# Designing a minibinder for a PTS subunit IIA

The target is the PTS lactose/cellobiose transporter subunit IIA from Lachnospiraceae, possibly one domain of it: MEGLELICFNIISSVGMAKSSYVEAMRAAAKGDYEESAAKMKEGDGYYSKGHDAHLELLSNEANGAELNAGVILMHAEDQMMAAETVRLMAEENIKLYRKIQELEGR

The starting design is an 85-residue minibinder: MARVRRQVEELKRLQDELIEEHARRPSSRTLRRFVPSRERLELLAYRAVFSDEPGAPELARRIKAIMADGVARFGAPLEAAVRAS

Backbone model:
Amino acid sequence: MEGLELICFNIISSVGMAKSSYVEAMRAAAKGDYEESAAKMKEGDGYYSKGHDAHLELLSNEANGAELNAGVILMHAEDQMMAAETVRLMAEENIKLYRKIQELEGR
Amino acid sequence: MARVRRQVEELKRLQDELIEEHARRPSSRTLRRFVPSRERLELLAYRAVFSDEPGAPELARRIKAIMADGVARFGAPLEAAVRAS
């Protein structure tokens, strides 16, 4: 199923870039650069949306009667989507913590 | 970062081999080997991003470049194989 593999590859790579952006956002916040942190969060959301849109295409094809043959690569792609969502959640909370630390230190 | 840098170079060599193999004979087998190699690079990038050691920012940029190049080079033969089927 070459078409399915291409879509899964695109999901995995797009949400992988999202995770990378969210990690960079946390590092920027750790350095006190909250403008860069916010920009990286927005960048990550853009990458995640691309992966999510590719996944919706798969679901739309199935709903229109196209056969969706599940395989290990599709399961992995969906796992990577969940991983990116989890990293985003942790990044949001991590950044809030750095803001509170900055406030307590009077910076 | 020396140990991380050596691992990065090993993974780049593996990716280059997989890209060349896939260009000759696109297959699910090479895809299933390429994807985990990219994800191992992701973890090394995270270690570099969070490191305060000298050279860590340059290494993080290098890993990001390797991953972007690999995705582009591996994806093109896969797209061609899908169109031909």

The site is mostly helical. Binder helices 2 and 3 cover the target's nonpolar L6, F9, I12 and V23, and form salt bridges with its K19, E24 and R27. Nothing here is measured: all structures and effects on binding are computed. Each step mutates the best design so far and is compared with it.

## 1. Is the L31->Y, F34->Y, Y46->L variant worth pursuing?

No, it is predicted to bind worse and is dropped. Binder L31 rests on target E5 and F9, F34 on target F9, and Y46 on target V23. The variant has no reliable pose. New hydroxyls may suit the greasy F9 patch poorly, but no mutation can be singled out.

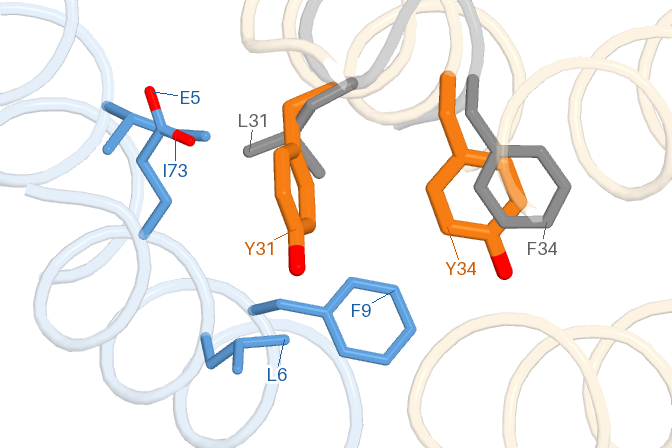
L31->Y and F34->Y near target E5, L6, F9 and I73, with old side chains gray, new ones orange and target residues blue. Each close-up shows one of several predicted models, with close polar atoms joined by dashes; a bond that most other predictions lack is treated as absent in the text.

## 2. Does S85->N exceed, retain or fall short of the best design so far?

It roughly retains the predicted binding and is not adopted. At the binder's C-terminal tip, neither serine nor asparagine makes steady contact with the target, which probably explains the indifference.

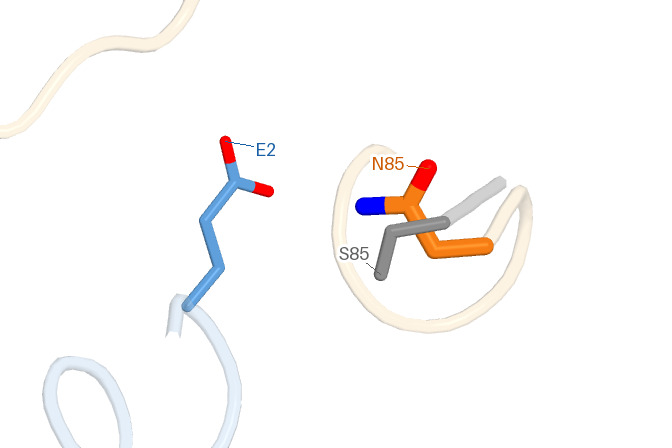
S85->N near target E2.

## 3. Has E42->D improved binding?

No, predicted binding declines, so the glutamate stays. Binder E42, on helix 2, forms a salt bridge with target K19, and with aspartate the complex cannot be placed confidently. Aspartate keeps the charge but is one carbon shorter, so reach seems to matter.

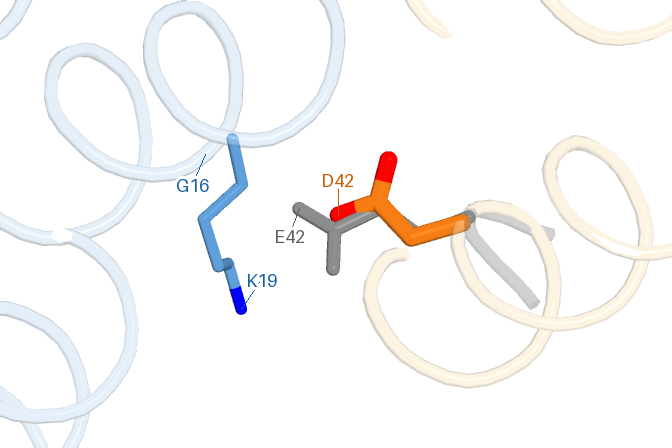
E42->D near target G16 and K19.

## 4. With F34->I and F50->V, is binding tightened or loosened?

Loosened, the prediction suggests, and neither is kept. Binder F34 lies against target F9, and F50 against target V23 and M26. No dependable pose emerges for the variant. Both replacements are smaller and branch near the backbone, so either may leave nonpolar surface uncovered.

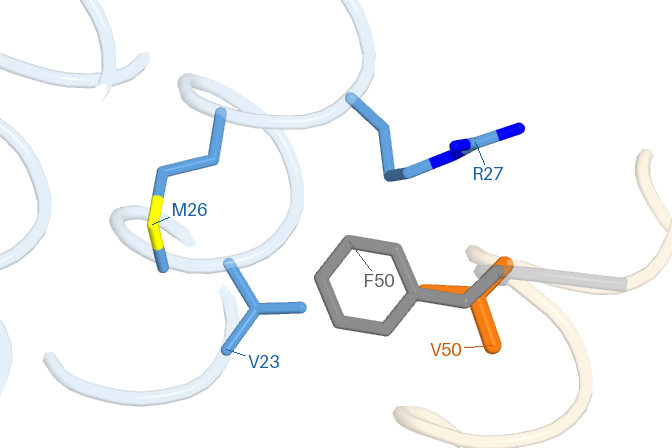
F50->V near target V23, M26 and R27.

## 5. How does F74->Q stack up against the best design so far?

It falls behind in predicted binding and is discarded. Binder F74, on helix 3, meets target F9 ring to ring, while the glutamine variant's placement is uncertain. A polar amide is probably a poor substitute in this hydrophobic cluster.

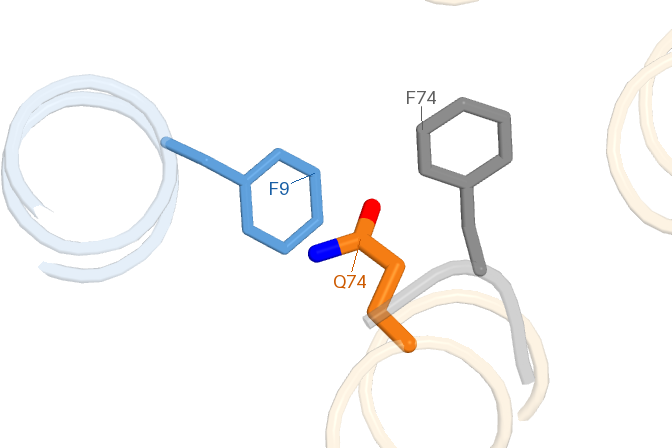
F74->Q near target F9, with the variant laid onto the earlier design's pose.

## 6. Do E42->L, K64->R and E79->M help or hurt?

They hurt predicted binding and are left out. Binder E42 and K64 pair with the opposite charges of target K19 and E24, and E79 touches target L6. The variant gives no trustworthy pose. Leucine cannot form the K19 salt bridge, a plausible cause given step 3, though the other mutations may contribute.

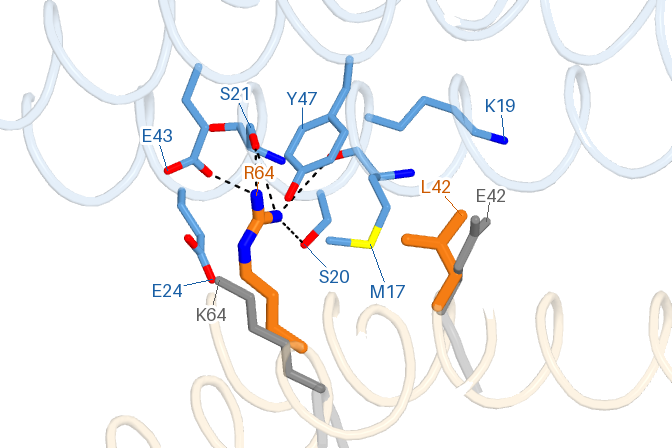
K64->R and E42->L near target M17, K19, S20, S21, E24 and E43.

## 7. Is the E39->D, K64->Q variant worth pursuing?

Not for binding, which is predicted to be about unchanged, so it is set aside. Binder D39 keeps the hydrogen bond to target H76 but loses the packing against it. Q64 trades the salt bridge with target E24 for a hydrogen bond to target S20, and removes a positive charge near target K40. Gains and losses may cancel.

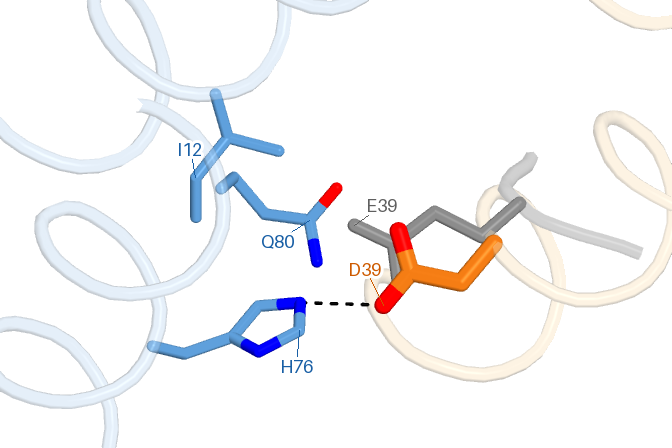
E39->D near target I12, H76 and Q80.

## 8. Does the F34->L, E42->D variant exceed, retain or fall short of the best design so far?

It falls short in the prediction and is not kept. The mutations alter the binder's contacts with target F9 and K19, and no convincing pose remains. E42->D is already unfavorable alone, so this says little about leucine at 34.

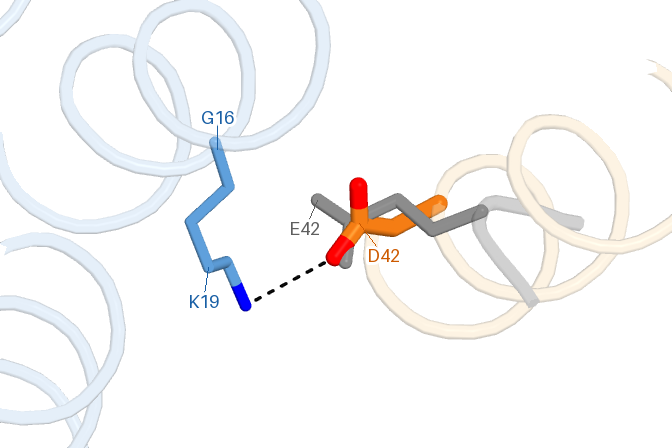
E42->D near target G16 and K19.

## 9. Have R38->H, V71->I and V82->E improved binding?

No, predicted binding is on a par, and the design stays as it is. Binder R38 only grazes target I12 and G16, whereas H38 packs against target M17. I71 also reaches M17, keeping target S13 but leaving F9. E82 gives up valine's contacts with target E2, G3 and L6 and sits near the like-charged target E57, perhaps offsetting the new packing.

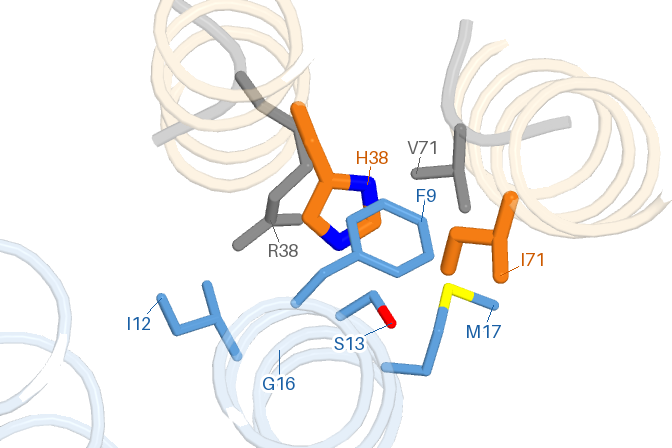
V71->I and R38->H near target F9, I12, S13, G16 and M17.

## 10. With E39->D alone, is binding tightened or loosened?

Tightened, by the look of the model, and the mutation is carried forward. The shorter acid on helix 2 still hydrogen-bonds to target H76, though it no longer packs there. Binder R38 settles against target I12, while also nearing the positive target K19. These contacts do not clearly explain the gain, but the result suggests that K64->Q cancels it in step 7.

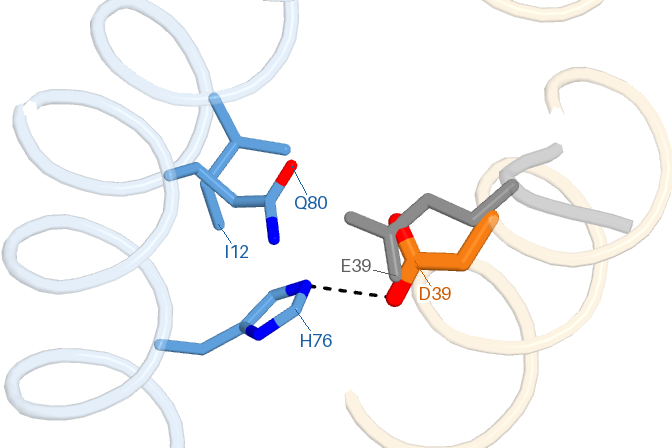
E39->D near target I12, H76 and Q80.

## 11. How does the V35->W, A81->Y, V82->T variant stack up?

Far behind in predicted binding, so it is abandoned. Binder V35 fits against target I12 and I73, V82 covers target E2, G3 and L6, and A81 has no steady partner. The variant cannot be placed reliably. Tryptophan may be too bulky for valine's space, but the three effects cannot be separated.

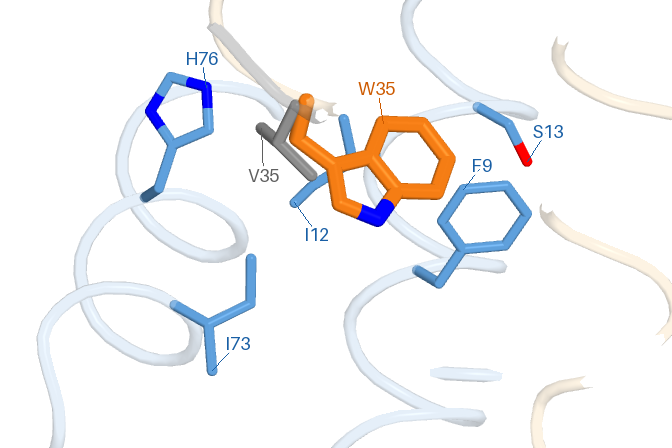
V35->W near target F9, I12, S13, I73 and H76, with the variant laid onto the earlier design's pose.

## 12. Do A45->H and L78->F help or hurt?

They help predicted binding greatly, and both are kept. Binder A45, on helix 2, has no steady contact, but histidine reaches target S20 and E24, packing against and hydrogen-bonding to both. Its polar ring seems well suited to this polar patch. On helix 3, F78 keeps leucine's contact with target L6 but loses F9. Binder R32 also gains a salt bridge with target E5. H45 offers the more visible explanation, though neither mutation is tested alone.

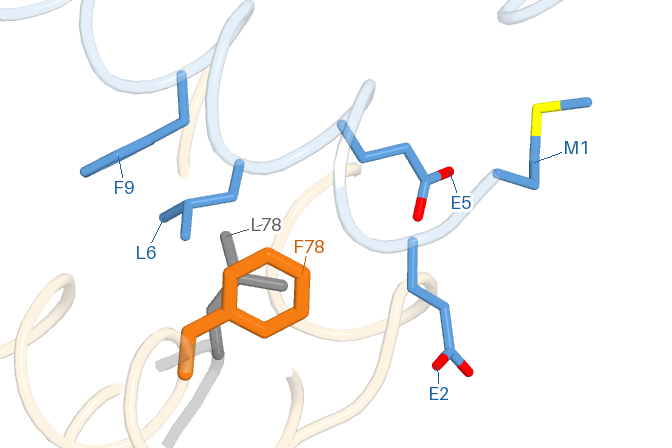
L78->F near target M1, E2, E5, L6 and F9.

## 13. Is the V71->I variant worth pursuing?

Yes, it is predicted to bind better and becomes the best design so far. Valine here on helix 3 touches target S13, and isoleucine's extra carbon extends the contact to target M17. Binder F78 also meets target F9. Fuller nonpolar packing is the likely benefit, which the accompanying mutations or the different background may mask in step 9.

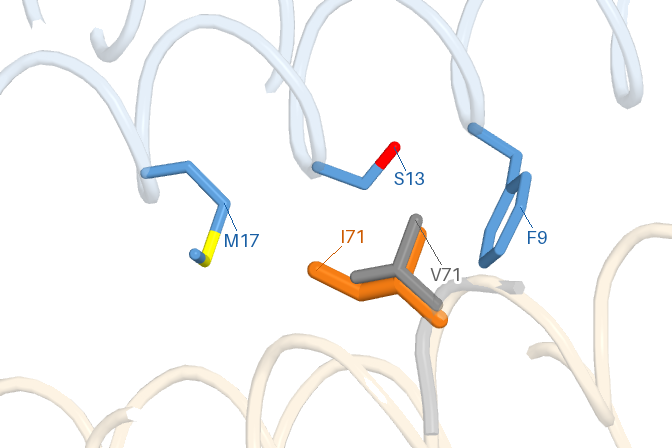
V71->I near target F9, S13 and M17.

## 14. Does F34->M exceed, retain or fall short of the best design so far?

It falls short in computed binding, so phenylalanine stays. Methionine still touches target F9, but contacts shift nearby: binder R38 leaves target I12 and hydrogen-bonds to the backbone of target S13, and binder F78 loses target E5. A rigid ring may support this cluster better than a flexible chain.

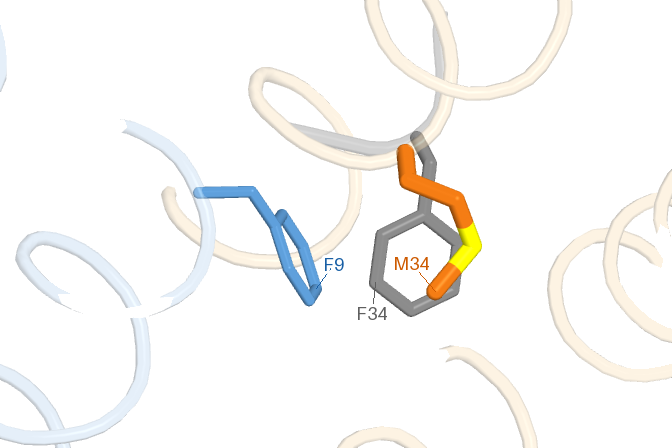
F34->M near target F9.

## 15. Have H22->M, S28->H and R32->M improved binding?

Yes, predicted binding improves, and all three are carried forward. Binder R32 has no steady contact by now, whereas M32 lies against target V72 and I73, a natural match for a nonpolar chain. H28 preserves serine's hydrogen bond to target E5. On helix 1, M22 just brushes target M1, where H22 has no lasting contact. Binder P26 and L31 also pick up M1. Wider hydrophobic coverage may explain the gain, but the credit belongs to the group.

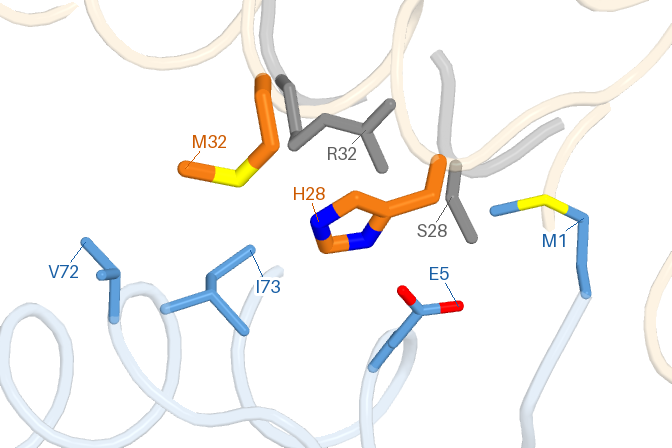
R32->M and S28->H near target M1, E5, V72 and I73.

## 16. With D52->E, is binding tightened or loosened?

Seemingly neither, in the prediction, so aspartate remains. Binder D52, in a loop, forms a salt bridge with target R27. The longer glutamate hardly reaches a contact with R27, and binder S51 loses its backbone hydrogen bond there. These links may contribute little, perhaps because they lie at the edge of the site.

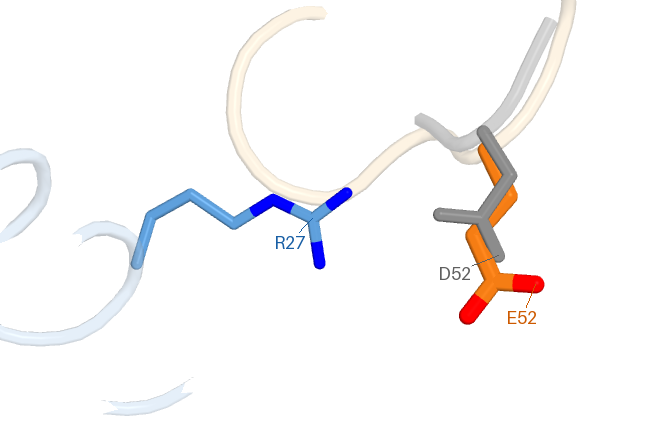
D52->E near target R27.

## 17. How does the R38->E, K64->N, I71->M variant stack up?

It is predicted to be far behind and is not taken up. Binder K64 lies along target M17 and S20, hydrogen-bonds to target S21 and bridges to target E24 and E43. Binder R38 touches target I12, and I71 touches target F9, S13 and M17. The variant has no credible pose. Short, neutral asparagine is unlikely to replace lysine's network, but any of the three could be responsible.

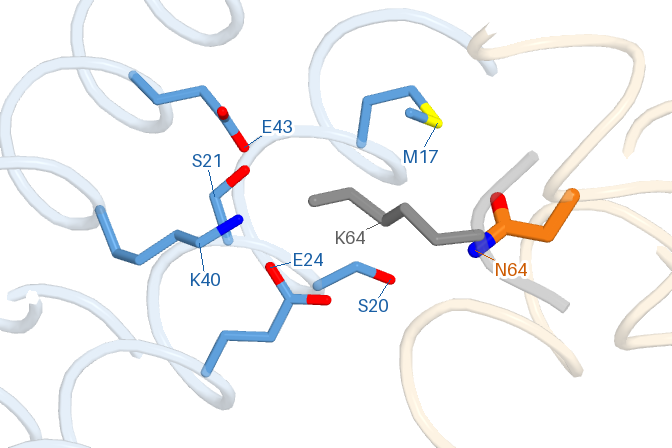
K64->N near target M17, S20, S21, E24, K40 and E43, with the variant laid onto the earlier design's pose.

## Which design is best overall?

The design from step 15 is best, with a confidently modelled interface and far better predicted binding than the start. It carries H22->M, S28->H, R32->M, E39->D, A45->H, V71->I and L78->F.

Its sequence is: MARVRRQVEELKRLQDELIEEMARRPSHRTLMRFVPSRDRLELLHYRAVFSDEPGAPELARRIKAIMADGIARFGAPFEAAVRAS

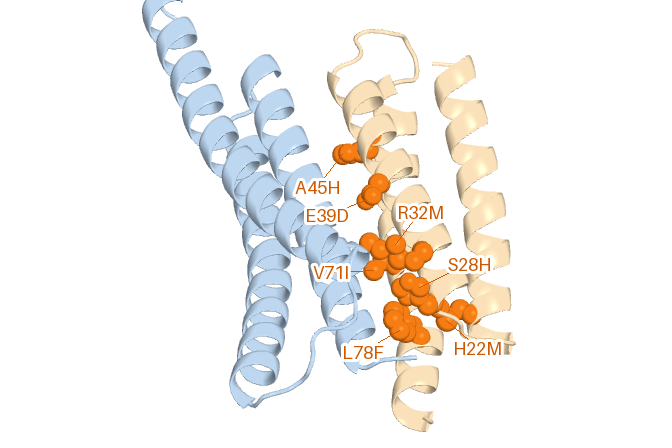
The final complex, with the target pale blue, the binder pale orange and side chains that differ from the start as orange spheres.

## What does this target want from a binder?

The predictions favor a hydrophobic cluster around target L6 and F9, built from binder L31, F34, I71, F74 and F78, with I71 extending to target M17. The best design also sets V35 and M32 against the target's I12, V72 and I73 patch, and Y46, V49 and F50 against target V23.

Among the binder's polar positions, the predictions favor a short acid at 39 for target H76 and a long acid at 42 for target K19. Histidine at 45 for target S20 and E24, and lysine at 64 for target E24 and E43, are also supported, though only by combined mutations.

They disfavor shortening E42 or giving up the rings at 34 and 74. Bulk at 35 and an acid at 82 are suspect on weaker evidence, while the swaps tried at 52 and 85 make little predicted difference.